# Fitting an antibody to the helices of FlgB

One arginine on the target lies between opposite charges on the starting antibody, an aspartate and a lysine. That target is FlgB, a flagellar basal body rod protein from Alphaproteobacteria, and the binder is an antibody Fv.

Target sequence: MSSFSSIVALKALDGLTSRSVVTAENIANAGTANYRPRRVSFEQALATAAGQGARAVAAVEPSIEASNDLQVRLDLEMSTASSTQLRYAALIEVLNRQAQLRALSIKGSL

Starting design: VH: QVQLQESGPGLVKPSQTLSLTCSFSGFSLSDHTMTVGWIRQPSGKGLEWLAHINPFNLQKYNPSLKSRLTISKDTSKNQVSLKITSVTAADTAVYFCARDDFSGKPKSSWGQGTLVTVSS VL: DIQMTQSTSSLSASVGDRVTITCRASQSLDDLLNWYQQKPGKAVKLLIYWADELASGVPSRFSGSGSGTDYTLTISSLQQEDFATYFCQQLDFLGFTFGQGTKLEIK

Modelled complex:
Amino acid sequence: MSSFSSIVALKALDGLTSRSVVTAENIANAGTANYRPRRVSFEQALATAAGQGARAVAAVEPSIEASNDLQVRLDLEMSTASSTQLRYAALIEVLNRQAQLRALSIKGSL
Amino acid sequence: QVQLQESGPGLVKPSQTLSLTCSFSGFSLSDHTMTVGWIRQPSGKGLEWLAHINPFNLQKYNPSLKSRLTISKDTSKNQVSLKITSVTAADTAVYFCARDDFSGKPKSSWGQGTLVTVSS
Amino acid sequence: DIQMTQSTSSLSASVGDRVTITCRASQSLDDLLNWYQQKPGKAVKLLIYWADELASGVPSRFSGSGSGTDYTLTISSLQQEDFATYFCQQLDFLGFTFGQGTKLEIK
Repeated sequence: MSSFSSIVALKALDGLTSRSVVTAENIANAGTANYRPRRVSFEQALATAAGQGARAVAAVEPSIEASNDLQVRLDLEMSTASSTQLRYAALIEVLNRQAQLRALSIKGSL
Repeated sequence: QVQLQESGPGLVKPSQTLSLTCSFSGFSLSDHTMTVGWIRQPSGKGLEWLAHINPFNLQKYNPSLKSRLTISKDTSKNQVSLKITSVTAADTAVYFCARDDFSGKPKSSWGQGTLVTVSS
Repeated sequence: DIQMTQSTSSLSASVGDRVTITCRASQSLDDLLNWYQQKPGKAVKLLIYWADELASGVPSRFSGSGSGTDYTLTISSLQQEDFATYFCQQLDFLGFTFGQGTKLEIK
């Protein structure tokens, strides 16, 4: 995993963290009248920035906007929370493995 | 304003464990974008990065110092700590903590530093 | 394992001078390079991030330039308060390697 790939993974973790928080807020408001769930987007911005270089990747921020939905759909929010957690855990594991390989100072070992 | 304050023992005997604490004001360690790290500078020499811990609790260490380092954070106290085991005179330095912010434009703030002398 | 080299360890200059300080990396950095100012008894201060962006609260006489392996910090008109040590830092994911520093002294 290169330094560039590590930066991309950490920016993705930033986006996933934002999405996890916002999704939890949507779920907490499922019974709130006239609540418009919010959506987090970052994947397209990150993919575009990755084609431009590491500086562009470093500048990416998650976008949070209210949706046009007029109510919280718990099935969609729960699905989003689940997939967000799985992607988060996968990226954490990749970054932990890379840190361990660098700490060994020789080459990576199993 | 973000402020960082290092706290340490001043004097440590060889072979002991050096413990350092960084305390923060003006931001919370629960912020999802903040990385906190430790850097040292021996007298008259350059800066050497030691370790950092990011908001996802991922820890990275300088490979040349290997298993001697442990970084940890205590969100409830708003503190980050560094331990260095088995110290020698080569560990005599000014120790700085610093934070970096990944959200948008980088924000980098350093503490004033704390001198640690390893001497018998 | 990127090595950062500041070829000039000490530089003498007068107030009003234009000063350049250089930093060379052993590999291309994709402009992920910071410049810092260090004065005795003071906190280290970020001047330039991402090679050429001025940090908040830093006077406009400071500027950064460069790409690939070669980077420069420029002070367009040196002031009394600018006598300090300057060092570059490459961002191998948040700044793991520093240059040796360039001390800027009064001529």

Binder residues always carry HC (heavy chain) or LC (light chain), numbered sequentially along each chain shown. Unprefixed residues, such as that arginine, R102, belong to FlgB. All structures here are modeled, and every binding outcome is a prediction, not a measurement. Each mutant is made from and compared with the reference, meaning the best design so far.

## The light chain near R55 and R102

What do HC Q59W, LC D31W and LC E53Q do together? HC Q59 has no lasting target contact, LC D31 grazes R55, and LC E53 forms a salt bridge with it.

Result: The mutant is predicted to bind worse, so the start remains the reference. It cannot be placed reliably on FlgB. Removing negative charge near R55 may contribute, but so may either bulky tryptophan.

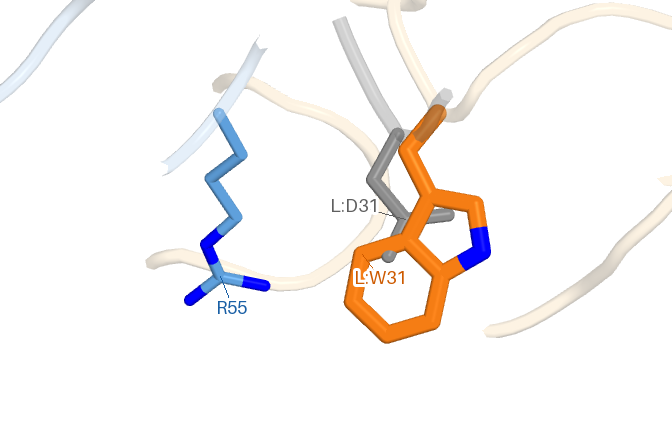
LC D31W near R55, overlaid on the reference pose, with the old side chain gray, the new one orange and target residues blue. Each close-up shows one of several predicted models, with close polar atoms joined by dashes; some don't hold up in repeat predictions, and the text doesn't count them.

How does the charge reversal LC D92R fare? The aspartate hydrogen-bonds to S3 and makes a salt bridge with R102.

Result: It is predicted to bind far worse and is set aside. No dependable complex emerges. Arginine probably replaces attraction to R102 with repulsion.

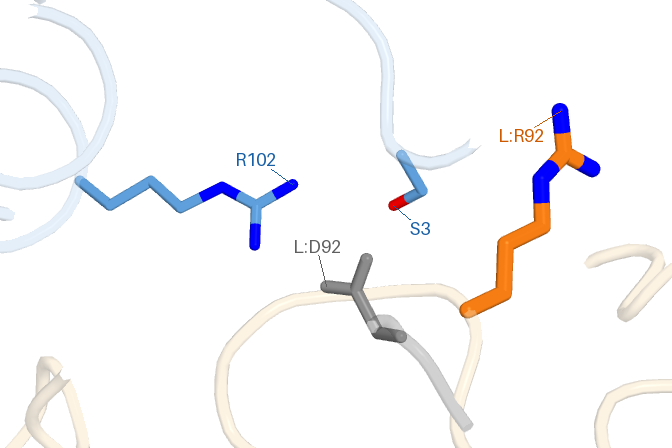
LC D92R beside S3 and R102, overlaid on the reference pose.

What follows from HC T33V, LC D30N and LC D31T? HC T33 brushes D14, LC D30 rests against A54, and LC D31 just reaches R55.

Result: This combination is predicted to bind far worse and is dropped. Its placement is uncertain, so contacts cannot explain the loss or single out a change.

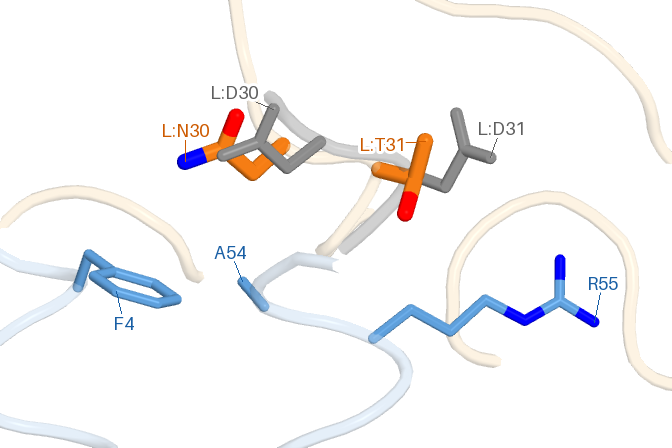
LC D30N and LC D31T near F4, A54 and R55, overlaid on the reference pose.

## The heavy chain loops and their neighbors

What happens with HC S103R, where the serine makes only glancing contact with E61?

Result: Predicted to bind far better, this mutant becomes the reference. The arginine forms a salt bridge with D14, hydrogen-bonds to S18 and lies against D14, E61 and P62. HC F56 also gains contact with D14, while HC H32 leaves T17. A long, positive side chain likely suits this acidic patch, reaching partners that serine cannot.

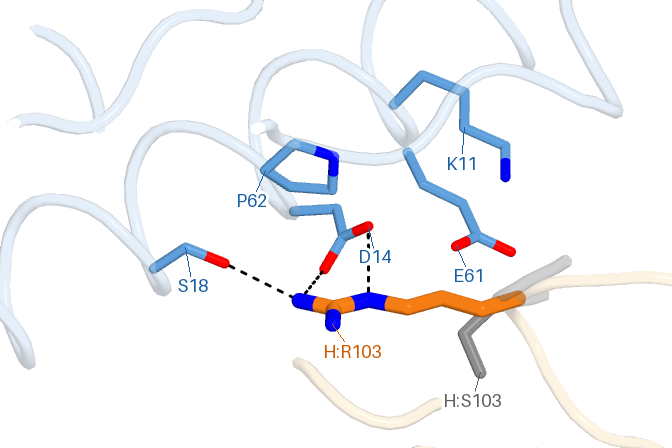
HC S103R among K11, D14, S18, E61 and P62.

What does HC K60F do? The lysine, near R102 at the start, has no consistent target contact in the current reference.

Result: The mutant is predicted to bind better, and the change is kept. The ring settles against A99, while LC D1 gains contact with I106 and LC L94 with Q98. Alanine's small side chain plausibly leaves room for a ring to cover the helix surface.

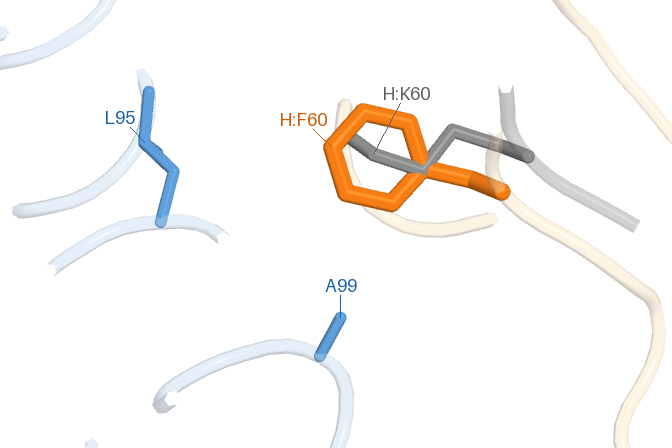
HC K60F beside L95 and A99.

How do HC L58M, LC D52I and LC G95Q fare together? HC L58 sits against I92 and L95, LC D52 forms a salt bridge with R55, and LC G95 skims R102.

Result: The design is predicted to bind better, and all three changes carry forward. HC M58 keeps the same partners, LC I52 trades the salt bridge for packing against R55, and LC Q95 still only skims R102. LC L32 gains S3, while LC D30 loses its hold on A54 and HC R103 loses packing, though not its salt bridge, with D14. Nonpolar fit may improve, but no single change can take the credit.

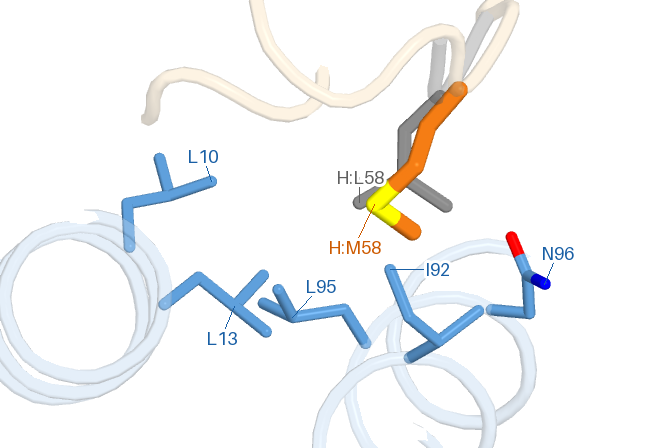
HC L58M among L10, L13, I92, L95 and N96.

## Across the helical face, from D14 to R102

What comes of HC F56S, HC M58I and LC D92W? HC F56 nestles among L10, L13, D14 and Y88, and HC M58 meets I92 and L95. LC D92 touches S3 and pairs with the charge of R102.

Result: This mutant is predicted to bind far worse and is not kept. The antibody shifts, with HC S56 hydrogen-bonding to L13, D14, T17 and Y88, HC I58 meeting L13 and I92, and LC W92 lying on S3, F4 and I7. The new bonds apparently cannot offset the losses, which include an aromatic ring and the R102 salt bridge.

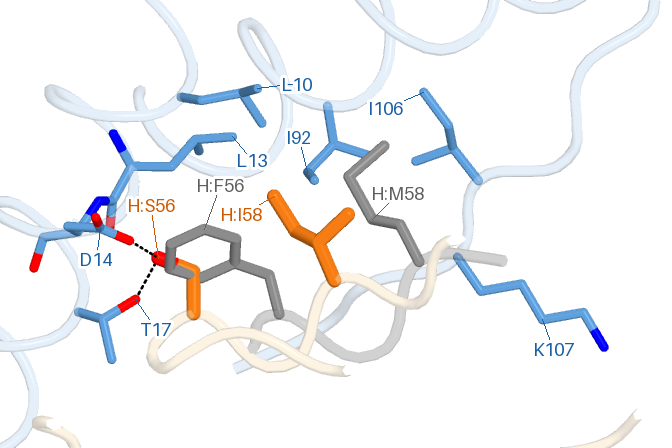
HC F56S and HC M58I with L10, L13, D14, T17 and I92.

What does LC D92W do alone, replacing the aspartate that contacts S3 and forms the R102 salt bridge?

Result: It is predicted to bind far worse, and the reference stands. Tryptophan still lies against S3 and R102 but cannot pair with the charge, and LC L32 loses S3. Contact alone seems a poor substitute for the salt bridge.

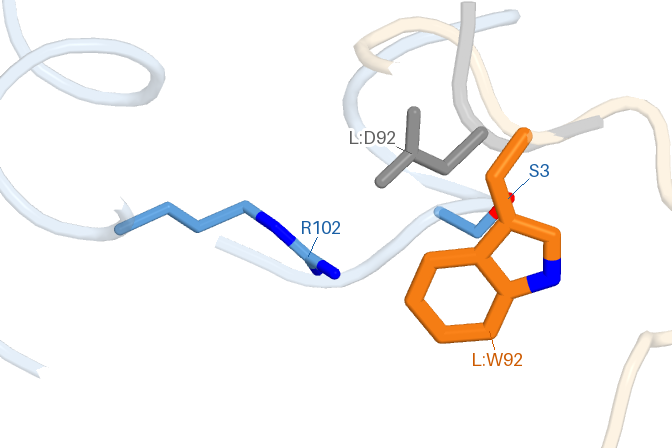
LC D92W beside S3 and R102.

What is the effect of HC F60Y, HC R103L and LC L94I? HC F60 covers A99, HC R103 engages D14, S18, E61 and P62, and LC L94 touches Q98 and A99.

Result: The set is predicted to bind far worse and is discarded. HC Y60 stays on A99, and LC I94 moves to R102. HC L103 meets L10 and D14, taking over the backbone hydrogen bond to K11 from HC F102. Losing arginine's bonds to D14 and S18 is a likely cost, though it is not isolated here.

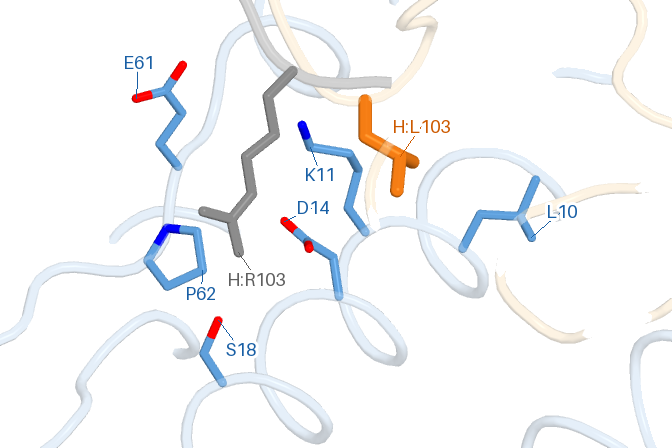
HC R103L among L10, K11, D14, S18, E61 and P62.

How does the interface respond to HC F56Y, HC M58I and LC F93K? HC F56 contacts L10, L13, D14 and Y88, HC M58 meets I92 and L95, and LC F93 covers I7 and L10.

Result: The reference stays, as this mutant is predicted to bind far worse. In a shifted pose, HC Y56 hydrogen-bonds to D14, HC I58 meets L95 and N96, and LC K93 finds no stable partner. HC F102 loses L10 and K11. Putting a charge beside nonpolar I7 and L10 is one plausible cause.

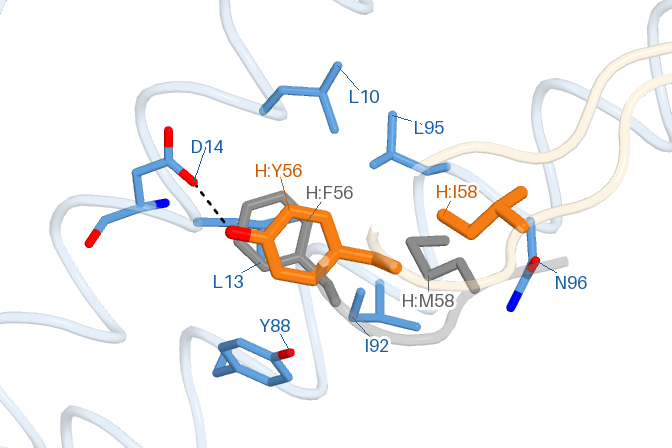
HC F56Y and HC M58I with L10, L13, D14, Y88, I92, L95 and N96.

What about HC G104Q, LC L29F and LC F93I? The HC G104 backbone hydrogen-bonds to E61, LC L29 brushes S3, and LC F93 lies over I7 and L10.

Result: This design is predicted to bind far worse and is left behind. HC Q104 touches E61 without the hydrogen bond, LC F29 has no regular partner, and LC I93 retains I7 and L10. HC R103 also loses P62. Glycine may permit a loop shape that glutamine disturbs, although the other changes could matter as much.

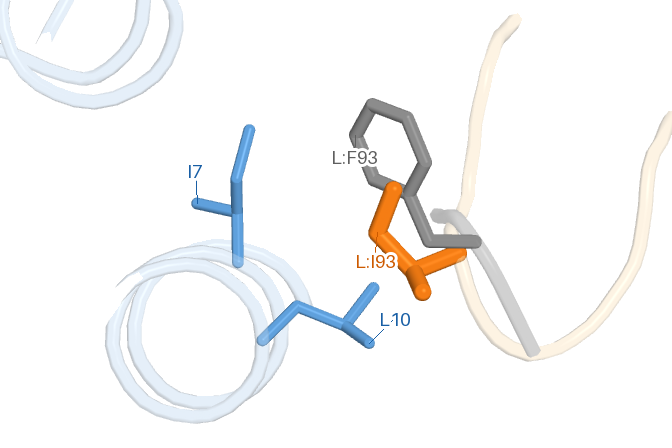
LC F93I beside I7 and L10.

What happens with HC F102M? The phenylalanine lies along L10, K11 and D14, and its backbone hydrogen-bonds to K11.

Result: The mutant is predicted to bind about as well as the reference, which is retained. Methionine preserves these contacts, while LC F93 moves from I7 and L10 to S6 and L95. An aromatic ring appears optional at HC 102.

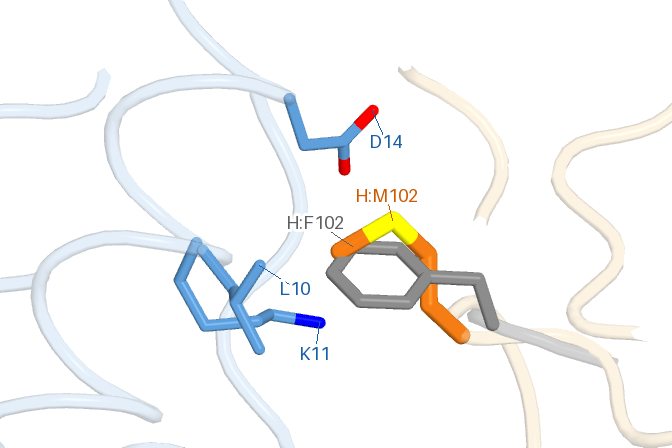
HC F102M against L10, K11 and D14.

## The light chain around S3

How does LC D30M fare, where the aspartate only lightly meets S2, S3, F4 and A54?

Result: Predicted to bind far worse, it is dropped. The model gives no trustworthy placement, and the aspartate's faint contacts do not explain so large an effect.

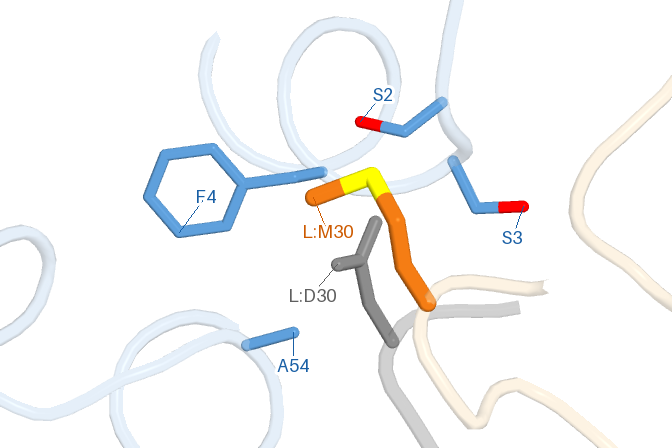
LC D30M near S2, S3, F4 and A54, overlaid on the reference pose.

What does LC L91I do at a position that just grazes S3?

Result: Predicted binding is essentially unchanged, and the reference keeps leucine. Isoleucine makes no persistent target contact, so this exchange of similar side chains probably has little to disturb.

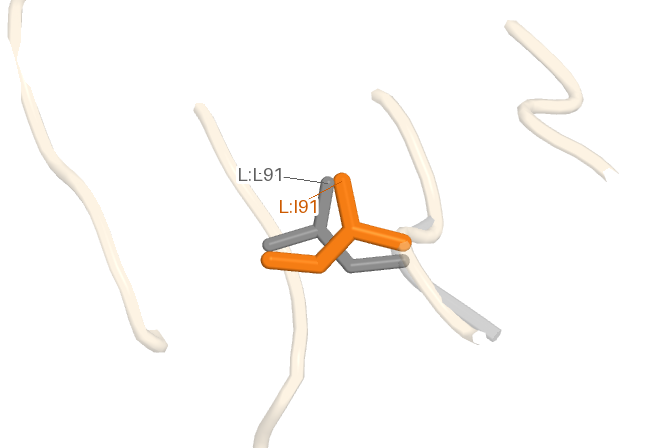
LC L91I, with no target residue close enough to draw.

What follows from LC D92S? The aspartate rests against S3 and R102, forming a salt bridge with the latter.

Result: The serine version is predicted to bind far worse and is not adopted. The antibody shifts, serine only brushes S3 and I7, and LC F93 loses I7. Since arginine, tryptophan and serine all do poorly here, the missing negative charge is the likeliest shared cause.

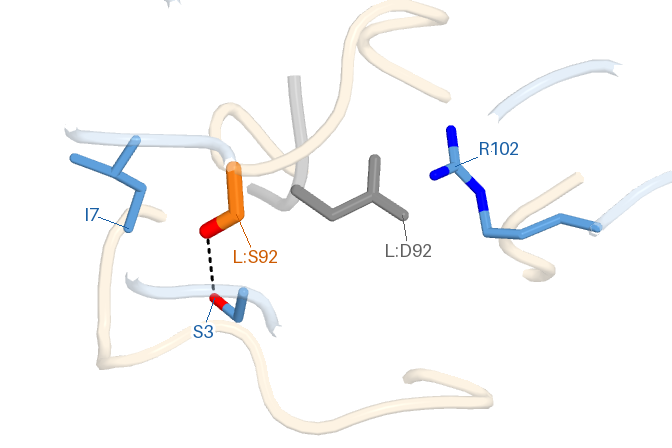
LC D92S near S3, I7 and R102.

## The CDR3 loops near L10 and D14

What do HC F102M, HC R103I and LC L94Y do together? HC F102 contacts L10, K11 and D14. HC R103 bonds to D14 and S18 and touches E61 and P62, while LC L94 meets Q98 and A99.

Result: The mutant is predicted to bind far worse, leaving the reference in place. HC M102 retains only L10, HC I103 touches D14 and makes a backbone hydrogen bond to K11, and LC Y94 adds R102. HC G104 loses its bond to E61. Because HC F102M alone is neutral, suspicion falls on the lost arginine, the added tyrosine or the combination.

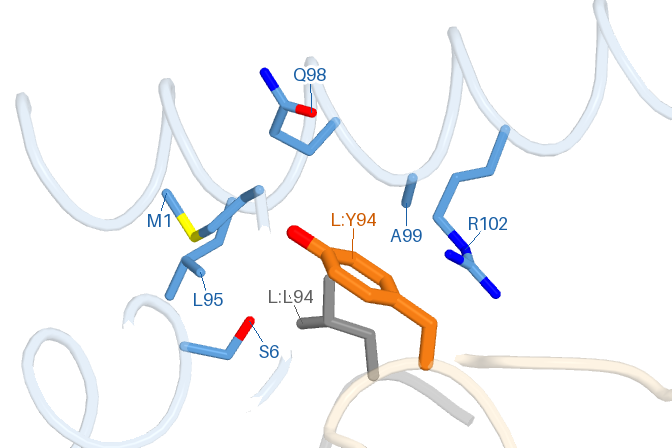
LC L94Y among S6, L95, Q98, A99 and R102.

How does HC F102L compare, given the ring's contacts with L10, K11 and D14?

Result: It is predicted to bind about equally well, and phenylalanine stays. Leucine keeps the same partners and the backbone hydrogen bond to K11, suggesting that several sizable nonpolar side chains can serve here.

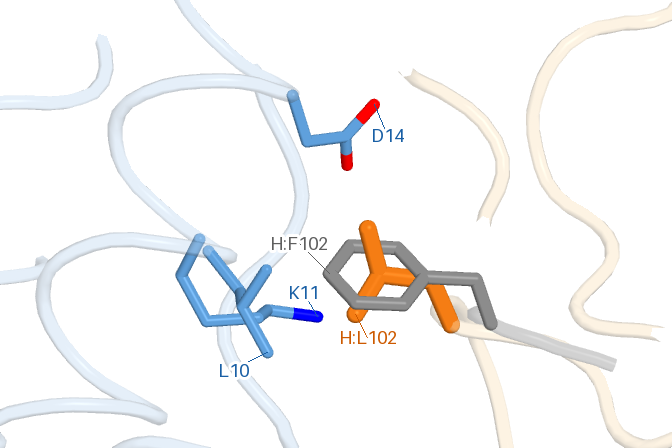
HC F102L against L10, K11 and D14.

What comes of HC R103D, LC A51W and LC F93V? HC R103 pairs with D14 and contacts S18, E61 and P62, LC A51 has no regular target partner, and LC F93 covers I7 and L10.

Result: This combination is predicted to bind far worse and is set aside, with no reliable bound structure. Aspartate may be repelled by D14 and E61, but its effect cannot be separated from the LC changes.

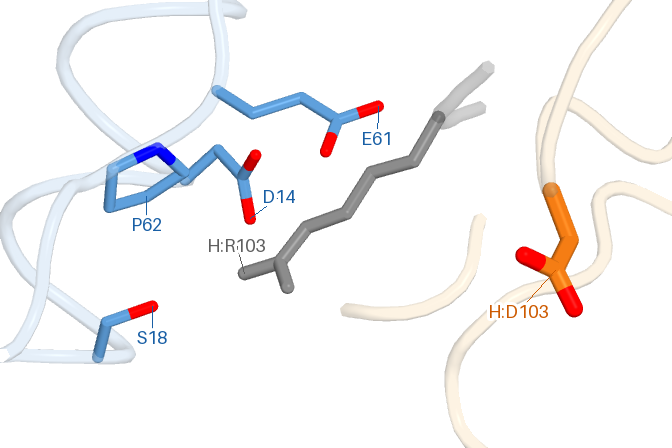
HC R103D near D14, S18, E61 and P62, overlaid on the reference pose.

## The whole interface

The best design carries HC L58M, HC K60F, HC S103R, LC D52I and LC G95Q. It is predicted to bind far better than the start, and its interface is modeled with confidence.

Final design: VH: QVQLQESGPGLVKPSQTLSLTCSFSGFSLSDHTMTVGWIRQPSGKGLEWLAHINPFNMQFYNPSLKSRLTISKDTSKNQVSLKITSVTAADTAVYFCARDDFRGKPKSSWGQGTLVTVSS VL: DIQMTQSTSSLSASVGDRVTITCRASQSLDDLLNWYQQKPGKAVKLLIYWAIELASGVPSRFSGSGSGTDYTLTISSLQQEDFATYFCQQLDFLQFTFGQGTKLEIK

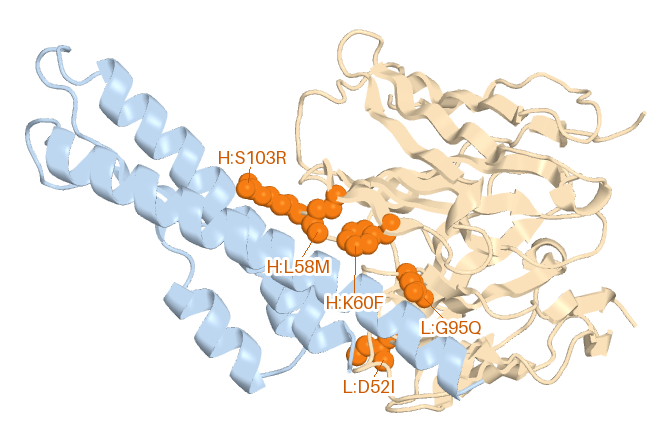
The final complex, with FlgB pale blue, the binder pale orange and side chains that differ from the start as orange spheres.

The predictions most clearly favor matched charges: arginine at HC 103, reaching D14 and S18, and aspartate at LC 92, facing R102. They also prefer phenylalanine to lysine at HC 60, over A99, while HC 102 accepts phenylalanine, methionine or leucine.

Nonpolar contacts fill out the modeled site, with HC F56 on L10, L13 and Y88, HC M58 on I92 and L95, LC F93 on I7 and L10, and LC W50 on R55, A58 and A59. The case for keeping HC F56, LC F93 and the flexible HC G104 rests on combined changes, and LC W50 is never varied.

On these predictions, avoid removing the charge at HC 103 or LC 92, and be wary of polar replacements for the rings around L10. Treat LC D30 cautiously too, since a residue with little direct contact can still be costly to replace.